Engineer: The target is a Fis-type helix-turn-helix protein from Zetaproteobacteria, possibly one domain of it: MKRILVIEDQTSIREIVSDLLREFELADTVAEADSIEQARQLLADACWDAIITDMSLSDGNILDLIESMQLQGYAFPPILLMSGFLYGESELRARKTGIRHILSKPFVPSKLIDCVQLMLESGRHAK

The starting antibody Fv, with heavy (HC) and light (LC) chains each numbered sequentially, is: VH: EVKLQESGGGLVQPGGSLKLSCATSGFTFRLYGLYWVRQTPEKRLEWVAYIRARNGEPYYPDTVKGRFTISRDNAKNTLYLQMSRLKSEDTAMYYCARNPDVLQKDYWGQGTTVTVSS VL: DIVLTQSPSSLSASLGDTITITCHASQNITDYLSWYQQKPGNIPKLLIYKASWLATGVPSRFSGSGSGTGFTLTISSLQPEDIATYYCQQDLKREITFGGGTKLEIK

A model of the two together, with the target as the first chain:
């Protein structure tokens, strides 16, 4: 049973990602958040097997949320970060939070599927 | 290569009906949401219907809700727009367009003209 | 609905000029704004997406900028083939909307 949280403010991308996860049977449950605040609530209310998130949302940067929750002792599941350009300070910051899976925008459906499959396999091999 | 081709436009009287088709190829149709977008004689662009991938949940602006029905046939890779109770303000060039997956939105058909005139 | 207001509605310029076209969104759309070019008799063609990224095959004399509610398309070194109408479009929401267009003429 895979429970995946998708965090993305752009409706069309959020819907495409959710539909692909279900179509390729990568998730049994998909929940969606369109903001940092909604993501915070969903992370507090349930456990997730993976998170797929955009870096910038209308109400902030996801790395700020991740860092603040890690300081409070929250252990994140694997995170796939979707981003247009990730370089320099932002890339280093993402890596410091433990994010190992990055998907460059724009992307084709097959690339998303491959990244999610690798991310879920990595979680099973980590130990 | 991605292709979209509309058909089914024509001249119709006010209050009439018309069904547009958009034949597609070059992509896995069922994985994409699709739009109908129209361009009026005044050159304004406006969406008139959207249908989600897979199970095809439809969405409409208030200007056409209840009069237009978008649908898809995933086995035939074809998008449809059933238009009813047509008004003169529905006169436009009608395009089908592929939802941006997380790619660019540059896949439009060539359009089909609908003229509503008595 | 998110309203996009384009300015100016028409523009006349000389070959080699640099021109700017603006687009104002009625609410914050972050950077989910695209620019389209429509030459006479043709379908709209994507020039810029995500406010500032060039679409494939678009000359570098086209550039875009802005975020939030204010956006600009800049065309430098105008060429004869740039005669077109230009539209901005937001896709933050599924309910996509377009600006009213800017008709560019070369004198």
């Amino acid at each position: 049973m895979k429970r995946i949280l998708v965090i993305e403010d752009q409706t069309s991308i959020r819907e495409i990602v959710s539909d692909l996860l279900r179509e390729f049977e990568l998730a049994d449950t998909v929940a969606e958040a369109d903001s940092i605040e909604q993501a915070r609530q969903l992370l507090a209310d349930a456990c997730w097997d993976a998170i797929i998130t955009d870096m910038s949302l209308s109400d902030g940067n996801i790395l700020d949320l991740i860092e603040s929750m890690q300081l409070q002792g929250y252990a994140f599941p694997p995170i796939l970060l979707m981003s247009g350009f990730l370089y320099g300070e932002s890339e280093l910051r993402a890596r410091k939070t433990g994010i190992r899976h990055i998907l460059s925008k724009p992307f084709v459906p097959s690339k998303l599927i491959d990244c999610v499959q690798l991310m879920l396999e990595s979680g099973r091999h980590a130990k | 290569e991605v292709k979209l081709q509309e058909s089914g436009g024509g001249l119709v009287q006010p209050g009439g009906s018309l069904k547009l088709s958009c034949a597609t190829s070059g992509f896995t149709f069922r994985l994409y949401g699709l739009y109908w977008v129209r361009q009026t004689p005044e050159k304004r662009l406006e969406w008139v219907a959207y249908i989600r991938a897979r199970n095809g949940e439809p969405y409409y602006p208030d200007t056409v809700k209840g009069r237009f029905t978008i649908s898809r046939d995933n086995a035939k890779n074809t998008l449809y727009l059933q238009m009813s109770r047509l008004k003169s303000e529905d006169t436009a060039m009608y395009y089908c367009a592929r939802n941006p997956d997380v790619l660019q939105k540059d896949y439009w058909g060539q359009g089909t003209t609908v003229t509503v005139s008595s | 609905d998110i309203v996009l207001t384009q300015s100016p509605s028409s523009l006349s310029a000389s070959l080699g000029d640099t021109i700017t076209i603006t687009c104002h969104a009625s609410q914050n759309i972050t950077d989910y704004l695209s620019w389209y070019q429509q030459k006479p008799g043709n379908i709209p063609k994507l020039l810029i997406y995500k406010a500032s990224w060039l679409a494939t095959g678009v000359p570098s004399r086209f550039s875009g900028s802005g975020s939030g509610t204010g956006f600009t398309l800049t065309i430098s070194s105008l060429q004869p083939e740039d005669i077109a109408t230009y539209y901005c479009q937001q896709d933050l929401k599924r309910e996509i909307t377009f600006g009213g267009g800017t008709k560019l003429e070369i004198k």

Analyst: Every structure here is computed, and every binding verdict comes from those models rather than from measurement.

Engineer: Does LC L92K retain, exceed or fall short of the starting design's predicted binding?

Analyst: It retains it. Lysine gives up leucine's contact with target D9 but keeps the backbone hydrogen bond to target T11, and LC T30 gains a bond to D9. Main-chain bonding probably explains the tolerance. The starting design remains the incumbent.

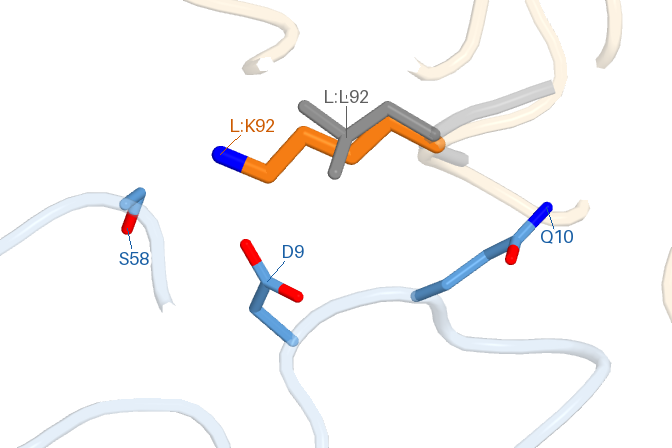
LC L92K near target D9, Q10 and S58, with the old side chain gray, the new orange and the target blue. Here and below, any dashes link polar atoms that lie close in one sampled model; the text counts only contacts that most of the models share.

Engineer: Is the target predicted to be bound less tightly after HC L103M?

Analyst: No, about equally tightly. Leucine rests against target V108, while methionine finds no lasting partner, so that contact seems to contribute little. The incumbent stays.

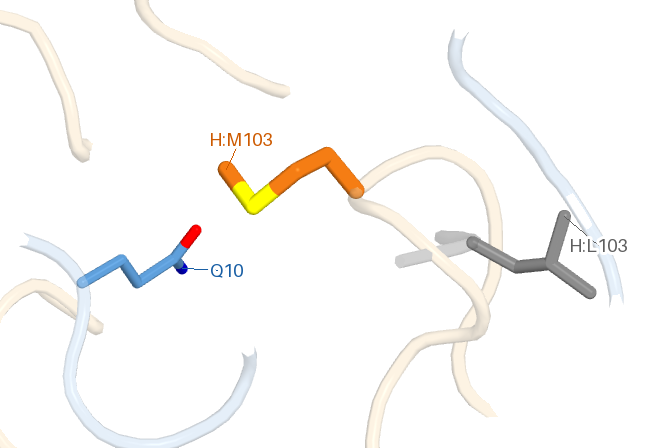
HC L103M near target Q10, with the old binder overlaid on the new pose.

Engineer: Do LC Y32M and LC R94D improve predicted binding, or are they a liability?

Analyst: They're a large liability, leaving no reliable binding orientation. Tyrosine hydrogen-bonds to target E8, D9 and D54, which methionine cannot replicate. Arginine forms a salt bridge with target E15, which aspartate would likely repel. Either could be responsible, and both are dropped.

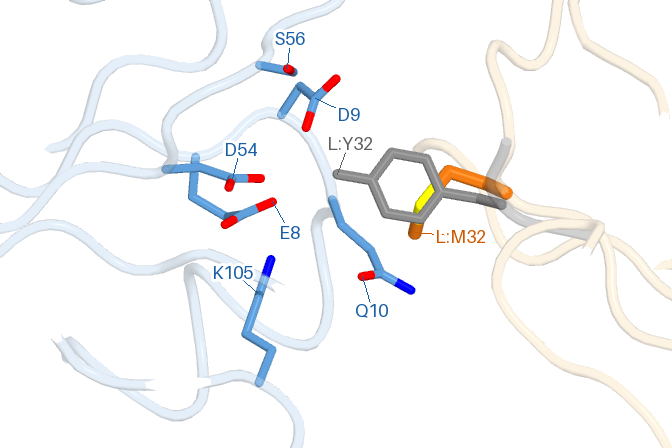
LC Y32M overlaid on the earlier pose, near target E8, D9, Q10 and D54.

Engineer: Quick check on HC L103V: predicted gain, loss or wash?

Analyst: A wash. The shorter valine only grazes target P106, F107 and V108, again suggesting that leucine's grip on V108 is dispensable. Leucine stays.

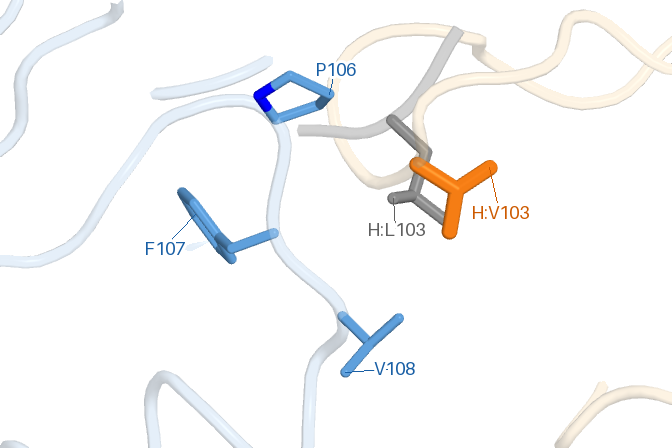
HC L103V beside target P106, F107 and V108.

Engineer: How does a variant with HC L31R, HC Y50H and LC Y32R compare with the incumbent?

Analyst: Its predicted binding falls far short, with no convincing placement. HC L31 lies against target L20 and F24, an oily patch ill suited to charge. HC Y50 only brushes target E15, and LC Y32R removes tyrosine's bonds to the acidic cluster. The causes can't be separated, and none is kept.

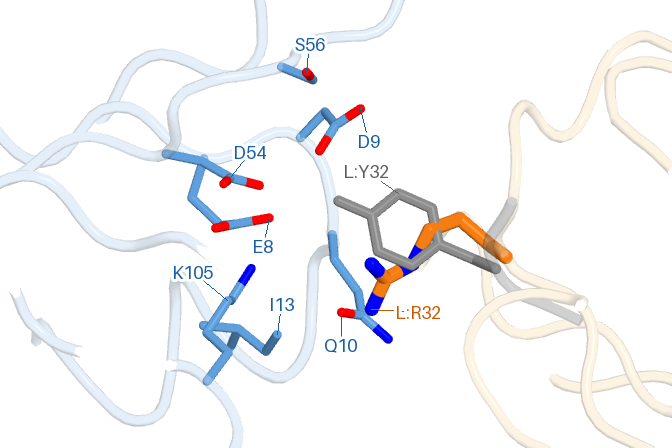
LC Y32R overlaid on the earlier pose, near target E8, D9, Q10 and D54.

Engineer: Is binding expected to weaken with HC L31Y, HC V102I and LC L92K?

Analyst: No, it's about level. Tyrosine and isoleucine preserve their predecessors' hydrophobic contacts, and both reach target P109, but HC 102 loses its backbone bond to target F107. Lysine behaves as before. Gains and losses may cancel, and the incumbent holds.

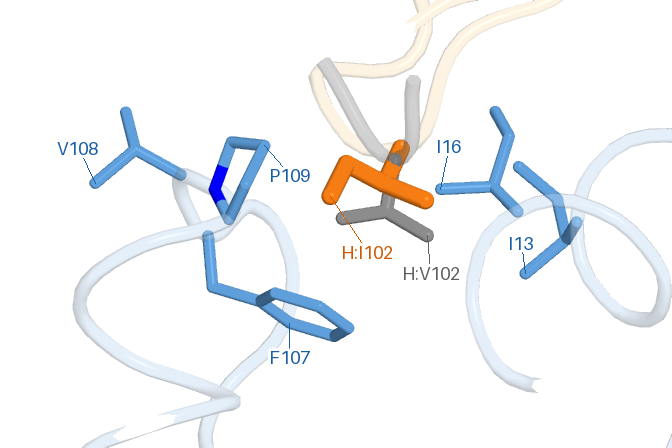
HC V102I among target I13, I16, F107 and P109.

Engineer: Does LC D91L help or hurt in the model?

Analyst: It hurts badly, and no dependable complex emerges. Aspartate hydrogen-bonds to target Q10 through both side chain and backbone. Leucine cannot make the side-chain bond, which this design may depend on. Aspartate stays.

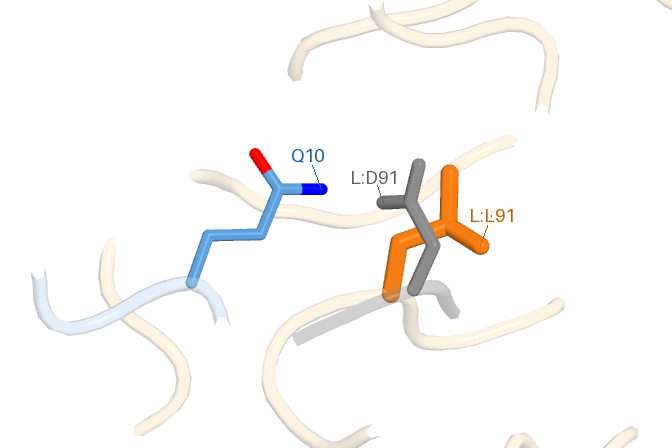
LC D91L beside target Q10.

Engineer: HC L31Q, HC V102K and LC D91I together: predicted gain, loss or wash?

Analyst: A large loss, with the binder's position uncertain. Glutamine brings polarity to target L20 and F24, lysine brings charge to target I13 and F107, and isoleucine removes a bond to target Q10. Each is a plausible cause, and all are discarded.

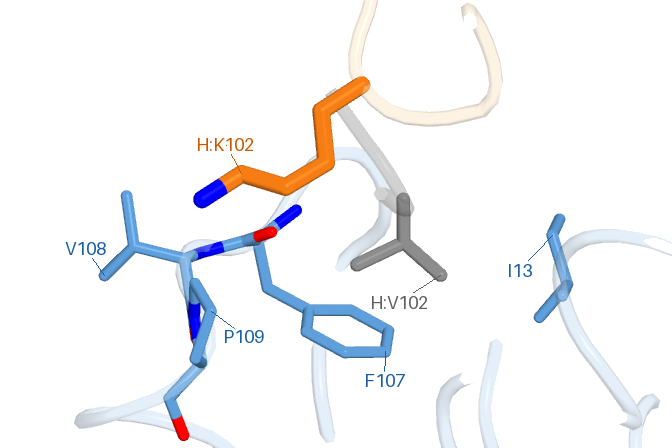
HC V102K overlaid on the earlier pose, near target I13, F107 and P109.

Engineer: Do HC R30M, HC L31Q and HC V102Y match the incumbent's modelled binding?

Analyst: They fall far short, yielding no trustworthy arrangement. Methionine cannot keep arginine's salt bridge with target E23, while glutamine and tyrosine bring polar groups to hydrophobic sites. This round can't single out a culprit, and the incumbent stands.

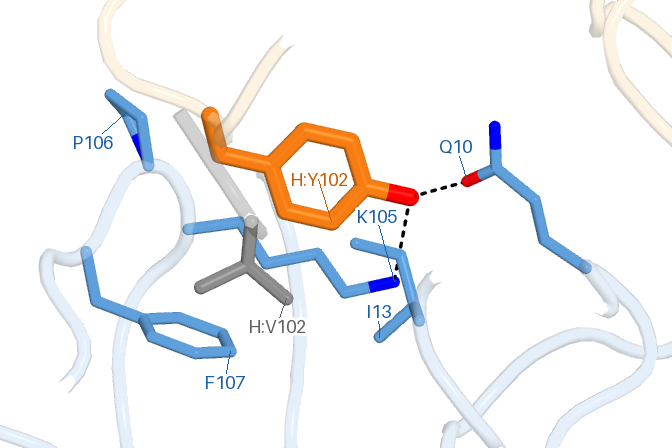
HC V102Y near target Q10, I13 and F107.

Engineer: Will LC Y32N loosen predicted binding?

Analyst: No, it's about as tight. Asparagine touches only target Q10, giving up the hydrogen bonds to target E8, D9 and D54. Those bonds therefore look dispensable, so their loss alone probably doesn't explain the earlier rounds involving this position. Tyrosine stays.

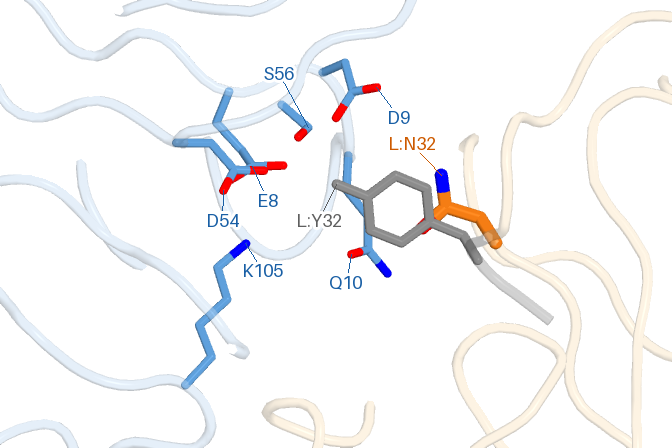
LC Y32N near target E8, D9, Q10 and D54.

Engineer: Is HC R52H an expected improvement or a liability?

Analyst: A severe liability, with no credible docking. Arginine forms salt bridges with target E15 and D19. Histidine is shorter and mostly uncharged, so it probably cannot span those neighboring helix turns. Arginine is retained.

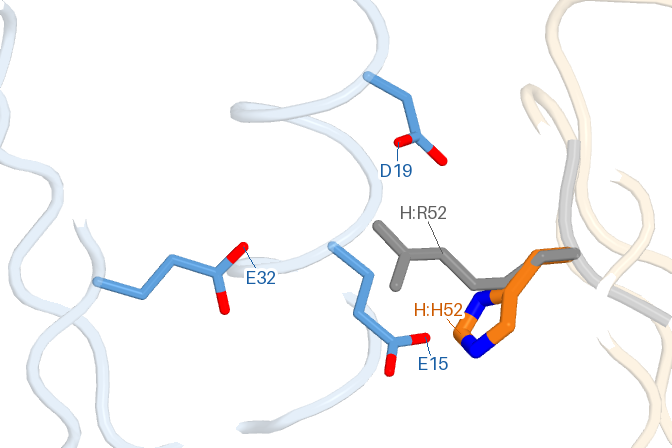
HC R52H overlaid on the earlier pose, near target E15, D19 and E32.

Engineer: What's the prediction for HC A53I, HC V102F and LC L92K: gain, loss or wash?

Analyst: A gain. Alanine only skims target D19, whereas isoleucine settles against I16 and D19. Phenylalanine keeps valine's contacts and backbone bond while extending to target I16, V17 and P109. Lysine still bonds to target T11. Nearby, HC R54 loses its salt bridge with target E23. Fuller hydrophobic packing is the likely benefit, though no replacement earns individual credit. All three enter the new incumbent.

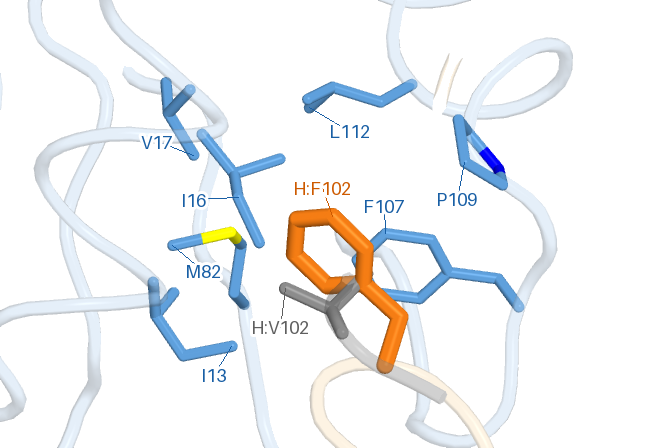
HC V102F among target I13, I16, V17, F107 and P109.

Engineer: On this incumbent, does LC D91L retain, exceed or fall short of the predicted binding?

Analyst: It retains it. Leucine keeps the backbone bond to target Q10, though the side-chain bond goes, as do LC T30's bond to target D9 and LC Y32's to E8 and D54. Perhaps the added HC packing now makes these losses affordable. Aspartate remains.

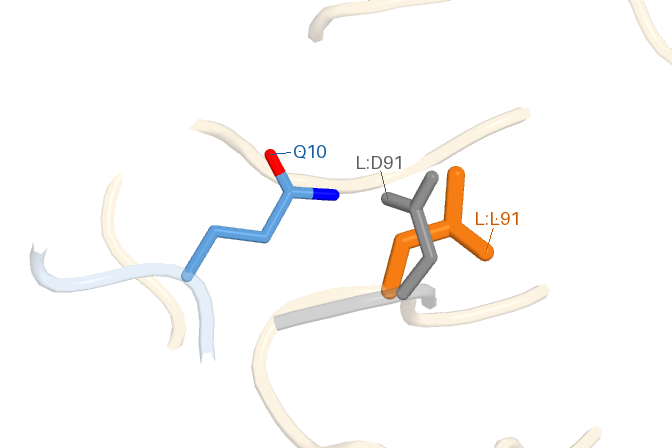
LC D91L next to target Q10.

Engineer: Is the target modelled as less tightly bound after HC R54L?

Analyst: No, more tightly. Arginine lies against target D19 and R22, with a backbone bond to D19 but its charge close to R22's. Leucine instead leans on target E23. Relief of repulsion plausibly outweighs the lost contacts, including HC L31's with target L20. This becomes the incumbent.

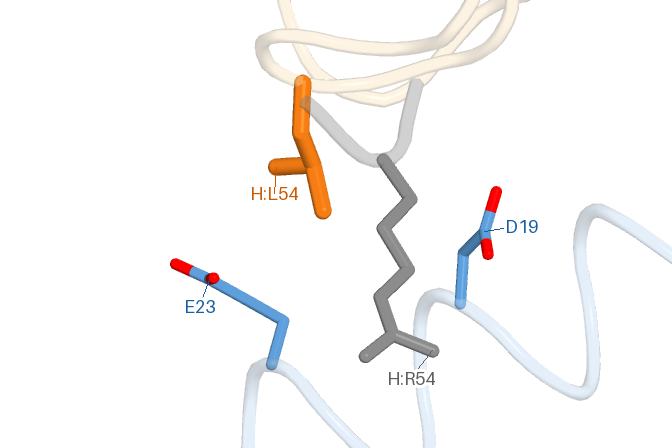
HC R54L near target D19 and E23, with the old binder overlaid on the new pose.

Engineer: Does HC L103M now help or hinder predicted binding?

Analyst: Neither; it's neutral. Leucine sits against target F107 and V108, while methionine just brushes P106. The position still seems tolerant, and the incumbent is unchanged.

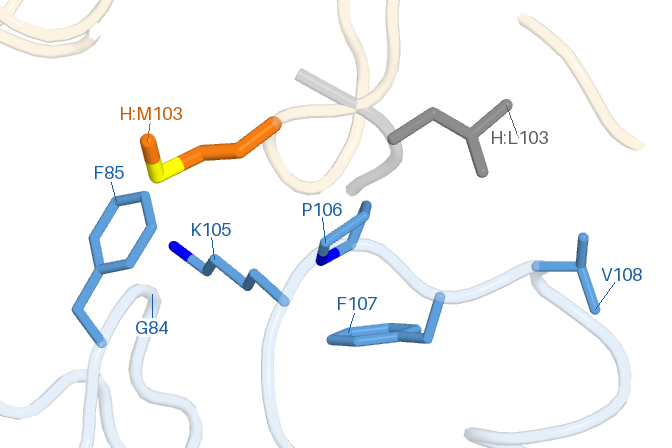
HC L103M near target K105, P106, F107 and V108.

Engineer: And HC P100A with HC L103M: predicted gain, loss or wash?

Analyst: A large gain. Neither proline nor alanine makes steady target contact, but methionine now lies along target K105 and P106. HC Q104 gains packing and a backbone-directed hydrogen bond with target F107, while HC F102 loses its own bond there. HC L54 also reaches target D19. Since methionine alone is neutral, alanine appears to matter, by itself or in combination, perhaps because removing proline lets the loop resettle. Both are carried forward.

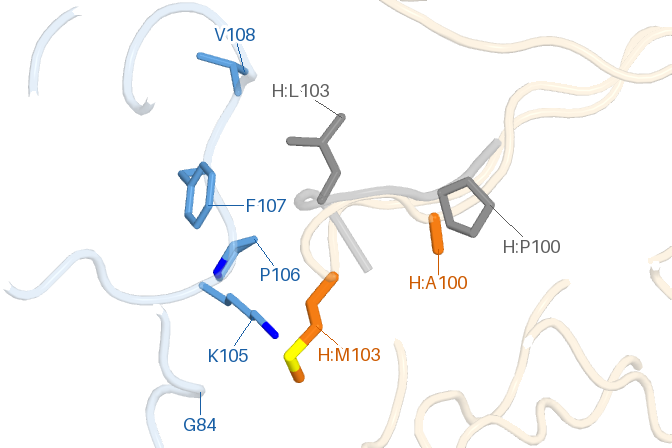
HC L103M and HC P100A near target K105, P106, F107 and V108.

Engineer: How does HC L31M compare with the incumbent's expected binding?

Analyst: It falls short. Methionine keeps leucine's contacts with target F24 and P109 and adds L20, S110 and I113, while HC L54 shifts from target E23 toward R22. The broader contact doesn't explain the decline. Leucine stays.

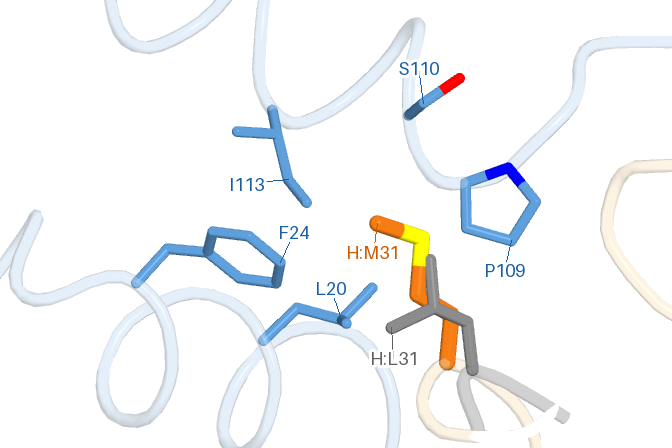
HC L31M among target L20, F24, P109, S110 and I113.

Engineer: Which design is best overall?

Analyst: The one carrying HC A53I, R54L, P100A, V102F and L103M with LC L92K. It has a confidently modelled interface and far better predicted binding than the start: VH: EVKLQESGGGLVQPGGSLKLSCATSGFTFRLYGLYWVRQTPEKRLEWVAYIRILNGEPYYPDTVKGRFTISRDNAKNTLYLQMSRLKSEDTAMYYCARNADFMQKDYWGQGTTVTVSS VL: DIVLTQSPSSLSASLGDTITITCHASQNITDYLSWYQQKPGNIPKLLIYKASWLATGVPSRFSGSGSGTGFTLTISSLQPEDIATYYCQQDKKREITFGGGTKLEIK

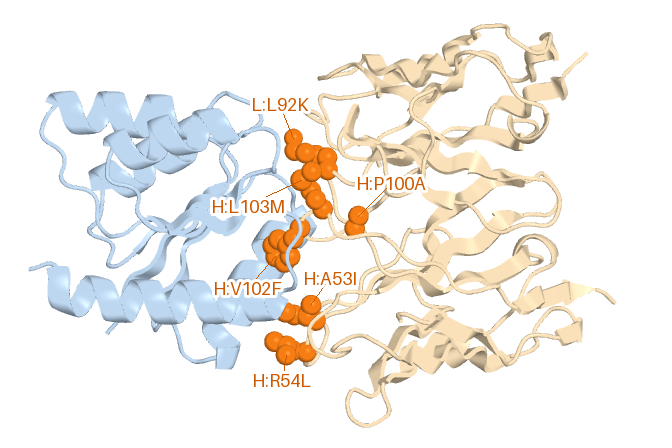
The final complex, with the target pale blue, the binder pale orange and changed side chains as orange spheres.

Engineer: What does this target want from a binder?

Analyst: The predictions favor a hydrophobic center bordered by matched charges. Phenylalanine at HC 102 and isoleucine at HC 53 together cover target I13, I16, V17, L20 and F107, while leucine at HC 31 meets F24 and P109. Alanine at HC 100, paired with methionine at 103, accompanies HC Q104's bond to target F107.

Arginine at HC 52, facing target E15 and D19, has the clearest support among the charges. HC R30 and LC R94 also pair with target acids, though neither is tested alone. LC D91 is the safer partner for target Q10, while LC 32 and 92 tolerate some variation.

The models disfavor positive charge at HC 54 beside target R22, methionine at HC 31 and, less certainly, polar or charged replacements in the hydrophobic center.